Client: The target is a PilZ domain-containing protein from Gammaproteobacteria: MRQHDRIAFRSMFRIRVHDAASGALIGYAADVSESGLKLRCDVLLEVDSLLDLRLRMRDREDRMRVAEVKMRCVWARENAQTGQYEAGLKLELPSVTFNELMNELRAGRRTPAPG

The starting design is a 75-residue minibinder: MKDYTITFYYDIDYDSEESKDEAPVYARAALTEDGKFVKALKYNEKFPKELAEKKVEEMIQEYLKIKDELIKELQ

Folding the sequences together gives this model.
Amino acid sequence: MRQHDRIAFRSMFRIRVHDAASGALIGYAADVSESGLKLRCDVLLEVDSLLDLRLRMRDREDRMRVAEVKMRCVWARENAQTGQYEAGLKLELPSVTFNELMNELRAGRRTPAPG
Amino acid sequence: MKDYTITFYYDIDYDSEESKDEAPVYARAALTEDGKFVKALKYNEKFPKELAEKKVEEMIQEYLKIKDELIKELQ
Repeated sequence: MRQHDRIAFRSMFRIRVHDAASGALIGYAADVSESGLKLRCDVLLEVDSLLDLRLRMRDREDRMRVAEVKMRCVWARENAQTGQYEAGLKLELPSVTFNELMNELRAGRRTPAPG
Repeated sequence: MKDYTITFYYDIDYDSEESKDEAPVYARAALTEDGKFVKALKYNEKFPKELAEKKVEEMIQEYLKIKDELIKELQ
């Protein structure tokens, strides 16, 4: 057992968010919905800015899923507990690949009750 | 006496299409004082895939060694 103060390892979110043009990692997605997502990142995004993004996720069959989206930043804030930034991003245009990614996320979570 | 904690997490992107030989490595070490954020050290660069795990381990050890220095800067 180590003698240090506590070191906490947190699991990384499974959805990486990249700038579509440069390929640069912008952050990680949380709270994904049919119309958008919450982004966790190290940069404070400008409200109303438009972002062309690639979302990358491994599905349950360990296959890489990629969604290409154009999203608008609708809110942004600093998380004072972590020192990171959070942003609410909303789809500006429909995205077939985003819908497919959402279907993968939901397929394993819904089990209708019998009867 | 104040309670200082370092929270460390990382992501090595072995599946990146940008290079066959290198992977993007993201790492962040955040210092908290009595549960509140103070300062973070960040790494977001590409590194050879076969050495990326070793690089992350070295960064963890480096951050542990400099904890006292970071605390000293706050005083």

How does it sit?

Consultant: Structures and binding effects alike are computed here, not measured. The binder's Asp11, Asp13, Asp15 and Glu17 form salt bridges across a patch of target arginines: Arg16, Arg54, Arg56 and Arg58. Binder Tyr26 rests on target Leu25, Tyr28 and Asp42, while binder Arg28 and Phe37 meet the target's loop around Thr82.

Client: What happens to the binder with arginine in place of Tyr26 and valine in place of Phe37?

Consultant: Tyr26 hydrogen-bonds to target Asp42 and Gln84, and Phe37 covers target Thr82 and Gly83. The variant underperforms the start in silico. The pose shifts, and Arg26 loses those hydrogen bonds and lies near target Arg16, which probably repels it.

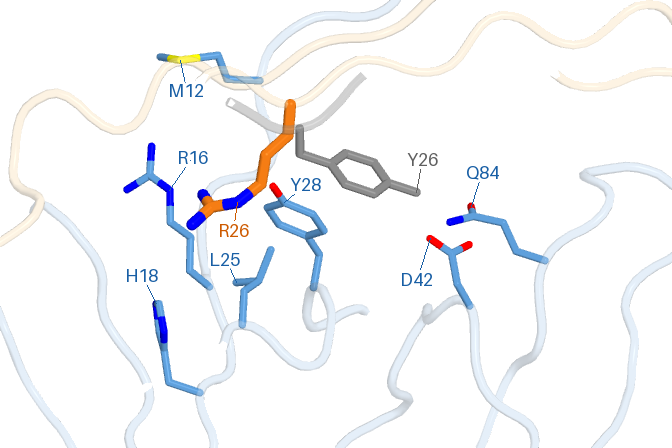
Arginine (orange) in place of binder Tyr26 (gray), with target residues in blue, including Arg16, Leu25 and Asp42. Only one of the repeated predictions is pictured each time, with dashes for its possible hydrogen bonds; the text follows the consensus of the predictions, so the two can differ.

Client: And phenylalanine in place of Tyr26, with threonine in place of Phe37?

Consultant: The same contacts are at stake. Computed binding goes down sharply, with no reliable pose. Losing the tyrosine's hydroxyl, the ring at 37, or both could be responsible.

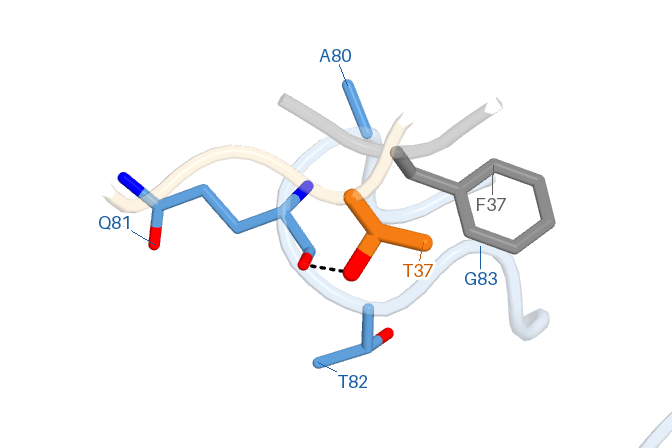
Threonine in place of binder Phe37, beside target Thr82 and Gly83.

Client: What about methionine in place of Asp13 and phenylalanine in place of Ser16?

Consultant: Asp13 pairs with target Arg16 and Arg56, and Ser16 grazes the latter. This is a predicted gain and becomes the current lead. Met13 lies against target Arg16 and Leu25, while Phe16 and binder Glu18 engage target Arg56. The added packing and new salt bridge may outweigh the lost ones.

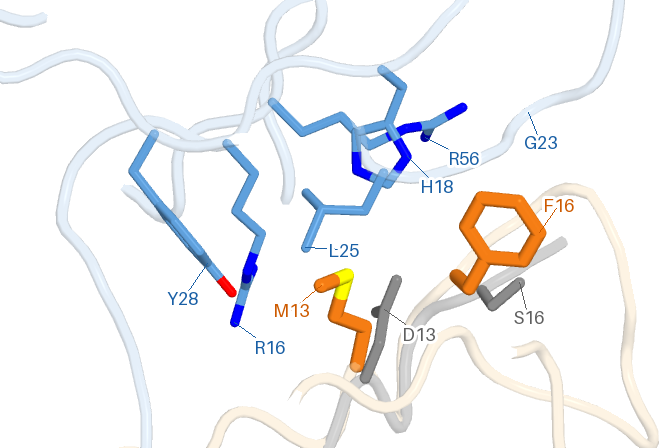
Methionine and phenylalanine in place of binder Asp13 and Ser16, near target Arg16, Leu25 and Arg56.

Client: Next, valine in place of both Thr7 and Met13, glutamate in place of Tyr10 and serine in place of Phe16?

Consultant: Thr7 brushes target Arg6, Tyr10 leans on target Phe9, and Met13 and Phe16 supply the packing just described. The predicted loss is large, and the placement uncertain. Shrinking three bulky side chains may remove too much contact.

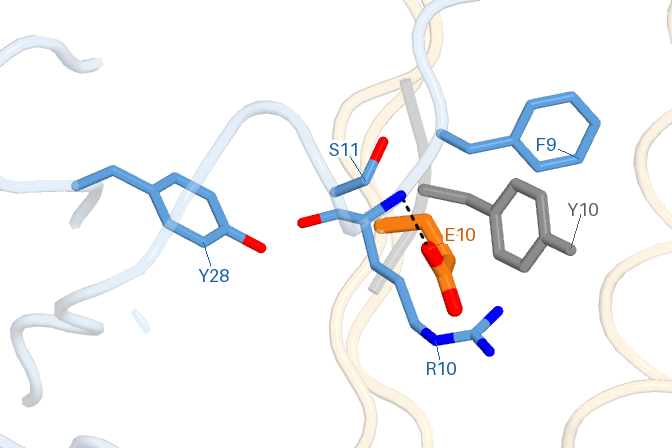
Glutamate in place of binder Tyr10, near target Phe9 and Arg10.

Client: Tyrosine in place of Asp15 and tryptophan in place of Glu17?

Consultant: Asp15 pairs with target Arg58, while Glu17 now only skims target Arg56. The variant greatly underperforms the current lead in silico. No dependable pose emerges, but acids plausibly suit these arginines better than rings do.

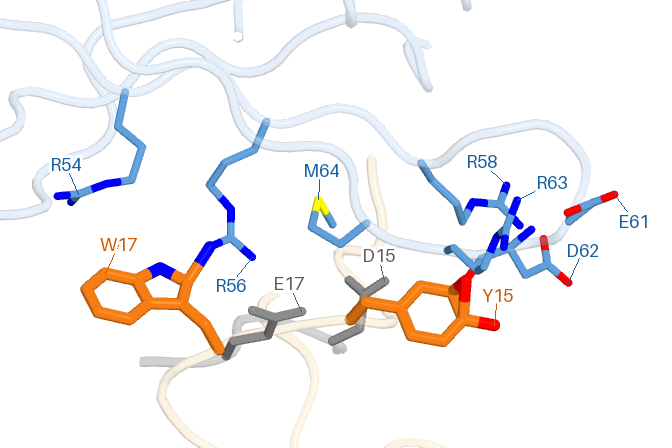
Tyrosine and tryptophan in place of binder Asp15 and Glu17, near target Arg54, Arg56 and Arg58.

Client: How about arginine in place of Asp11, leucine in place of both Gly35 and Phe37, and histidine in place of Lys67?

Consultant: Asp11 bonds to target Arg16 and Tyr28, Gly35 and Phe37 border the target's Thr82 loop, and Lys67 pairs with target Asp5. Computed binding drops steeply, leaving the contacts unclear. A positive charge facing target Arg16 is one suspect among four changes.

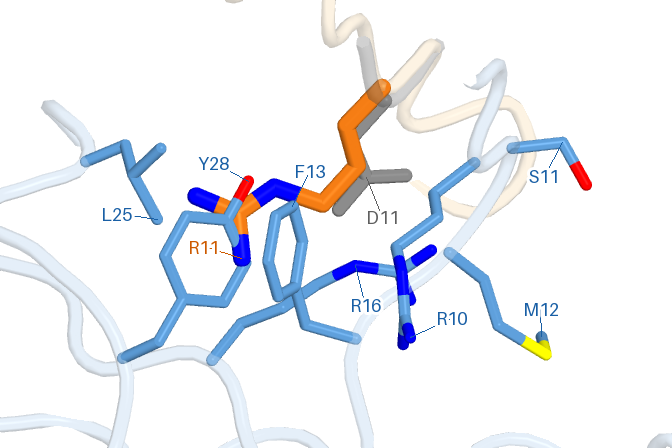
Arginine in place of binder Asp11, laid onto the earlier pose near target Arg16 and Tyr28.

Client: Proline in place of Tyr9, leucine in place of Glu18, lysine in place of Arg28 and valine in place of Ile71?

Consultant: Tyr9 contacts target Arg10 and Phe13, Glu18 bridges target Arg54 and Arg56, Arg28 pairs with target Asp42, and Ile71 hardly reaches target Asp5. These changes are predicted to weaken binding greatly. There is no trustworthy pose, though proline may disturb its strand and leucine cannot form salt bridges.

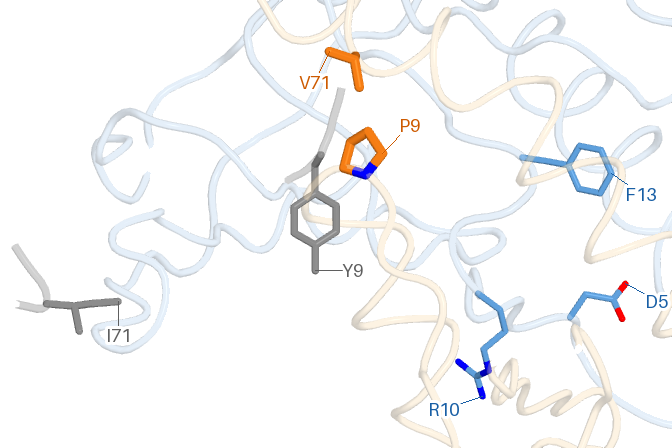
Proline and valine in place of binder Tyr9 and Ile71, with target Asp5, Arg10 and Phe13.

Client: What of aspartate in place of both Met13 and Asn44?

Consultant: Met13 touches target Arg16 and Leu25, and Asn44 hydrogen-bonds to that leucine's backbone. Computed binding goes down. Asp13 regains its salt bridges, but Asp44 makes no lasting contact, and binder Phe16 and Glu18 let go of their target arginines. Those losses may outweigh the recovery.

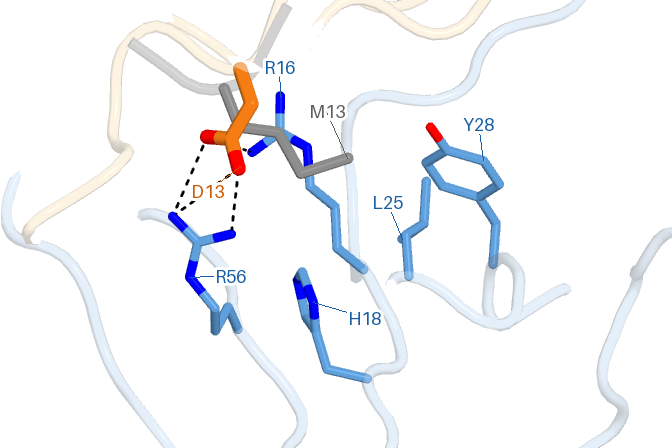
Aspartate in place of binder Met13, near target Arg16 and Arg56.

Client: Threonine in place of Phe37, with methionine in place of Ile60?

Consultant: Phe37 sits over target Thr82 and Gly83, and Ile60 against target Phe9. The result is a large predicted loss with no settled pose. Both variants with Thr37 fare this way, suggesting the ring matters, though neither isolates it.

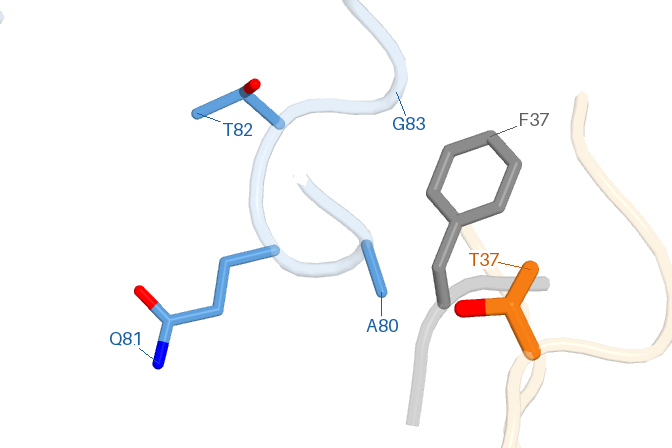
Threonine in place of binder Phe37, by the target's Ala80 to Gly83.

Client: And aspartate in place of Met13, leucine in place of Lys42, phenylalanine in place of Tyr43 and lysine in place of Ile60?

Consultant: Met13 meets target Arg16 and Leu25, Lys42 target Asp42, and Ile60 target Phe9; Tyr43 has no consistent partner. This variant outperforms the current lead in silico and replaces it. Asp13 again bridges target Arg16 and Arg56, Leu42 stays against target Asp42, and binder Phe37 adds a backbone hydrogen bond to target Ala80. Phe43 and Lys60 make no stable contact. Since Asp13 also appears in a losing variant, its companions probably matter.

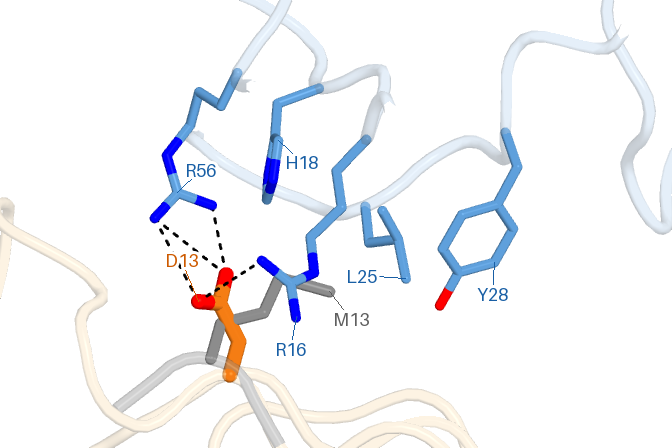
Aspartate in place of binder Met13, among target Arg16, Leu25 and Arg56.

Client: Arginine in place of Tyr10 and aspartate in place of Glu18?

Consultant: Tyr10 now lacks a regular partner, and Glu18 pairs with target Arg54. Computed binding goes up, making this the current lead. Asp18 keeps the salt bridge and Arg10 finds no lasting contact, so neither directly explains the gain. It may come from a shifted pose, which brings binder Tyr9 onto target Tyr28 and binder Phe16 onto target Gly23.

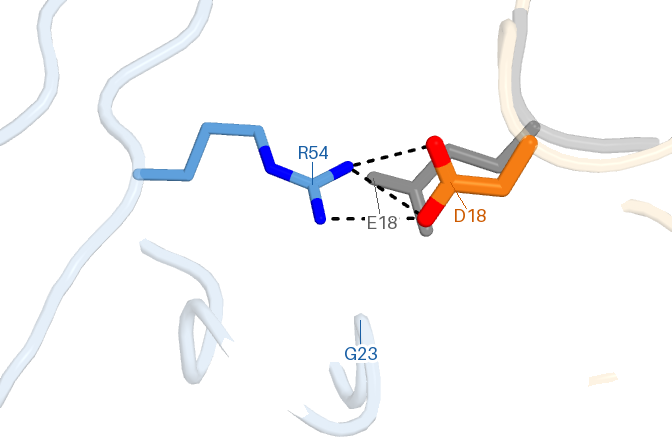
Aspartate in place of binder Glu18, with target Gly23 and Arg54.

Client: What about histidine in place of Arg28 and glutamine in place of Gly35?

Consultant: Arg28 reaches the target's Asp42, Gln84 and Thr82 backbone, while Gly35 grazes target Gln81. This is a predicted loss. Gln35 adds little, and His28 retains only the contact with target Gln84. Shorter and mostly neutral, histidine seems unable to supply arginine's salt bridge and hydrogen bond.

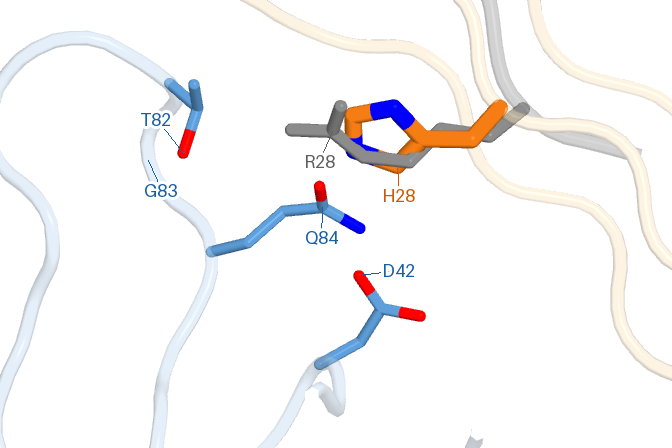
Histidine in place of binder Arg28, near target Asp42, Thr82 and Gln84.

Client: Alanine in place of both Asp13 and Phe37, lysine in place of Arg28 and valine in place of Lys46?

Consultant: Asp13 holds target Arg16 and Arg56, Arg28 and Phe37 the target's Thr82 loop, and Lys46 the backbone of target Ser22. Computed binding falls far below the current lead's, and the pose is unresolved. Disturbing several anchors together is the likely cause.

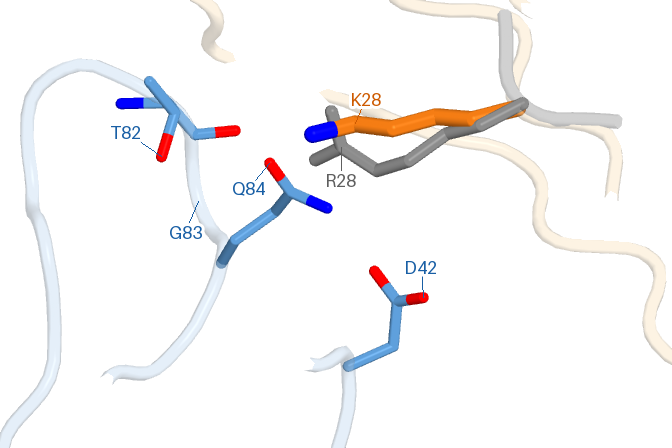
Lysine in place of binder Arg28, laid onto the earlier pose beside target Asp42 and Thr82.

Client: Glutamate in place of both Asp15 and Asp18, glutamine in place of Glu17 and histidine in place of Leu42?

Consultant: Asp15, Glu17 and Asp18 pair with target Arg58, Arg56 and Arg54 respectively, and Leu42 touches target Asp42. The variant underperforms in silico. Both new glutamates keep their salt bridges and His42 keeps its contact, but Gln17 disengages and binder Phe16 leaves target His18. The missing charge at 17 is a plausible contributor.

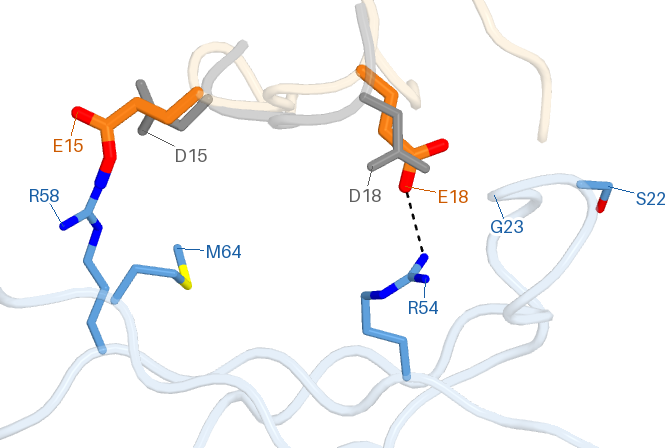
Glutamate in place of binder Asp15 and Asp18, near target Arg58 and Arg54.

Client: Serine in place of Tyr9, asparagine in place of Asp13, glutamate in place of Tyr26 and proline in place of Arg28?

Consultant: Tyr9 rests on target Tyr28, Asp13 bridges two target arginines, and Tyr26 and Arg28 both bond to target Asp42. Binding is predicted to weaken sharply, with no credible placement. Glutamate may repel target Asp42, and proline may distort the binder's second strand.

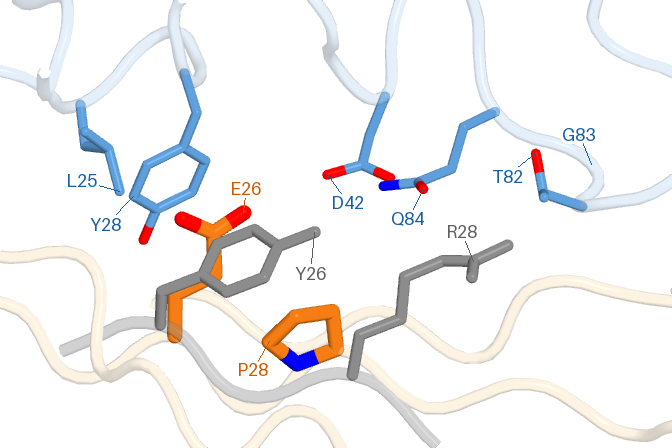
Glutamate and proline in place of binder Tyr26 and Arg28, laid onto the earlier pose near target Asp42 and Gln84.

Client: And glutamine in place of Pro24, asparagine in place of both Tyr26 and Leu42, and leucine in place of Phe37?

Consultant: Pro24 touches target His18, Tyr26 and Leu42 meet target Asp42, and Phe37 covers target Thr82 and Gly83. The predicted loss is large. In a shifted pose, Gln24 loses its hold, both asparagines only brush the target, and Leu37 keeps just target Thr82. Trading packing side chains for polar amides probably loosens the fit.

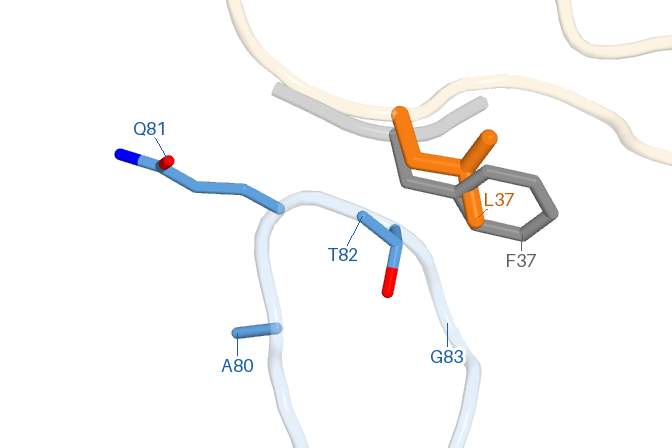
Leucine in place of binder Phe37, with the old binder laid onto the new pose near target Thr82 and Gly83.

Client: Which design comes out best overall?

Consultant: The current lead, which carries Arg10, Phe16, Asp18, Leu42, Phe43 and Lys60, with Asp13 restored. It far outperforms the start in silico, and its interface is predicted with confidence. Its sequence is: MKDYTITFYRDIDYDFEDSKDEAPVYARAALTEDGKFVKALLFNEKFPKELAEKKVEEMKQEYLKIKDELIKELQ

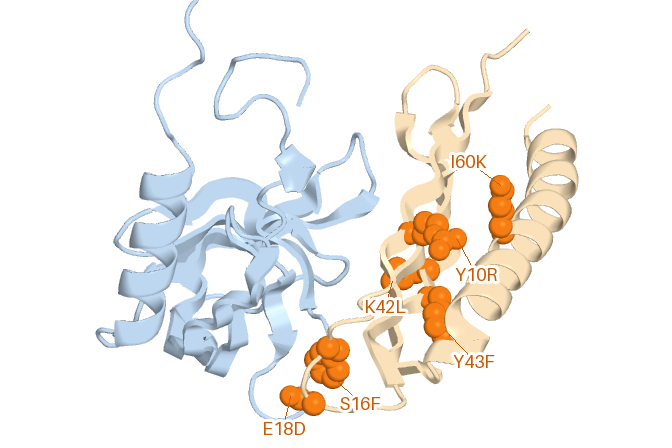
The final complex, with the target pale blue, the binder pale orange and side chains that differ from the start as orange spheres.

Client: So what does this target want from a binder?

Consultant: The predictions favor acids at binder positions 11, 13, 15, 17 and 18, facing the target's Arg14, Arg16, Arg54, Arg56 and Arg58, although methionine can also serve at 13. They favor Tyr26 for packing and hydrogen bonding, Arg28 for reaching target Asp42, and Phe37 for covering target Thr82 and Gly83. Around these, binder Tyr9, Phe16, Pro24 and Leu42 add packing, while Asn44 and Lys46 hydrogen-bond to the target's backbone.

They disfavor positive charge near target Arg16, stripping the acids from 15 and 17, and proline at strand positions 9 or 28. Every variant that replaces binder Tyr26, Arg28 or Phe37 shows a predicted loss. Because the changes always come in groups, each of these preferences remains an inference.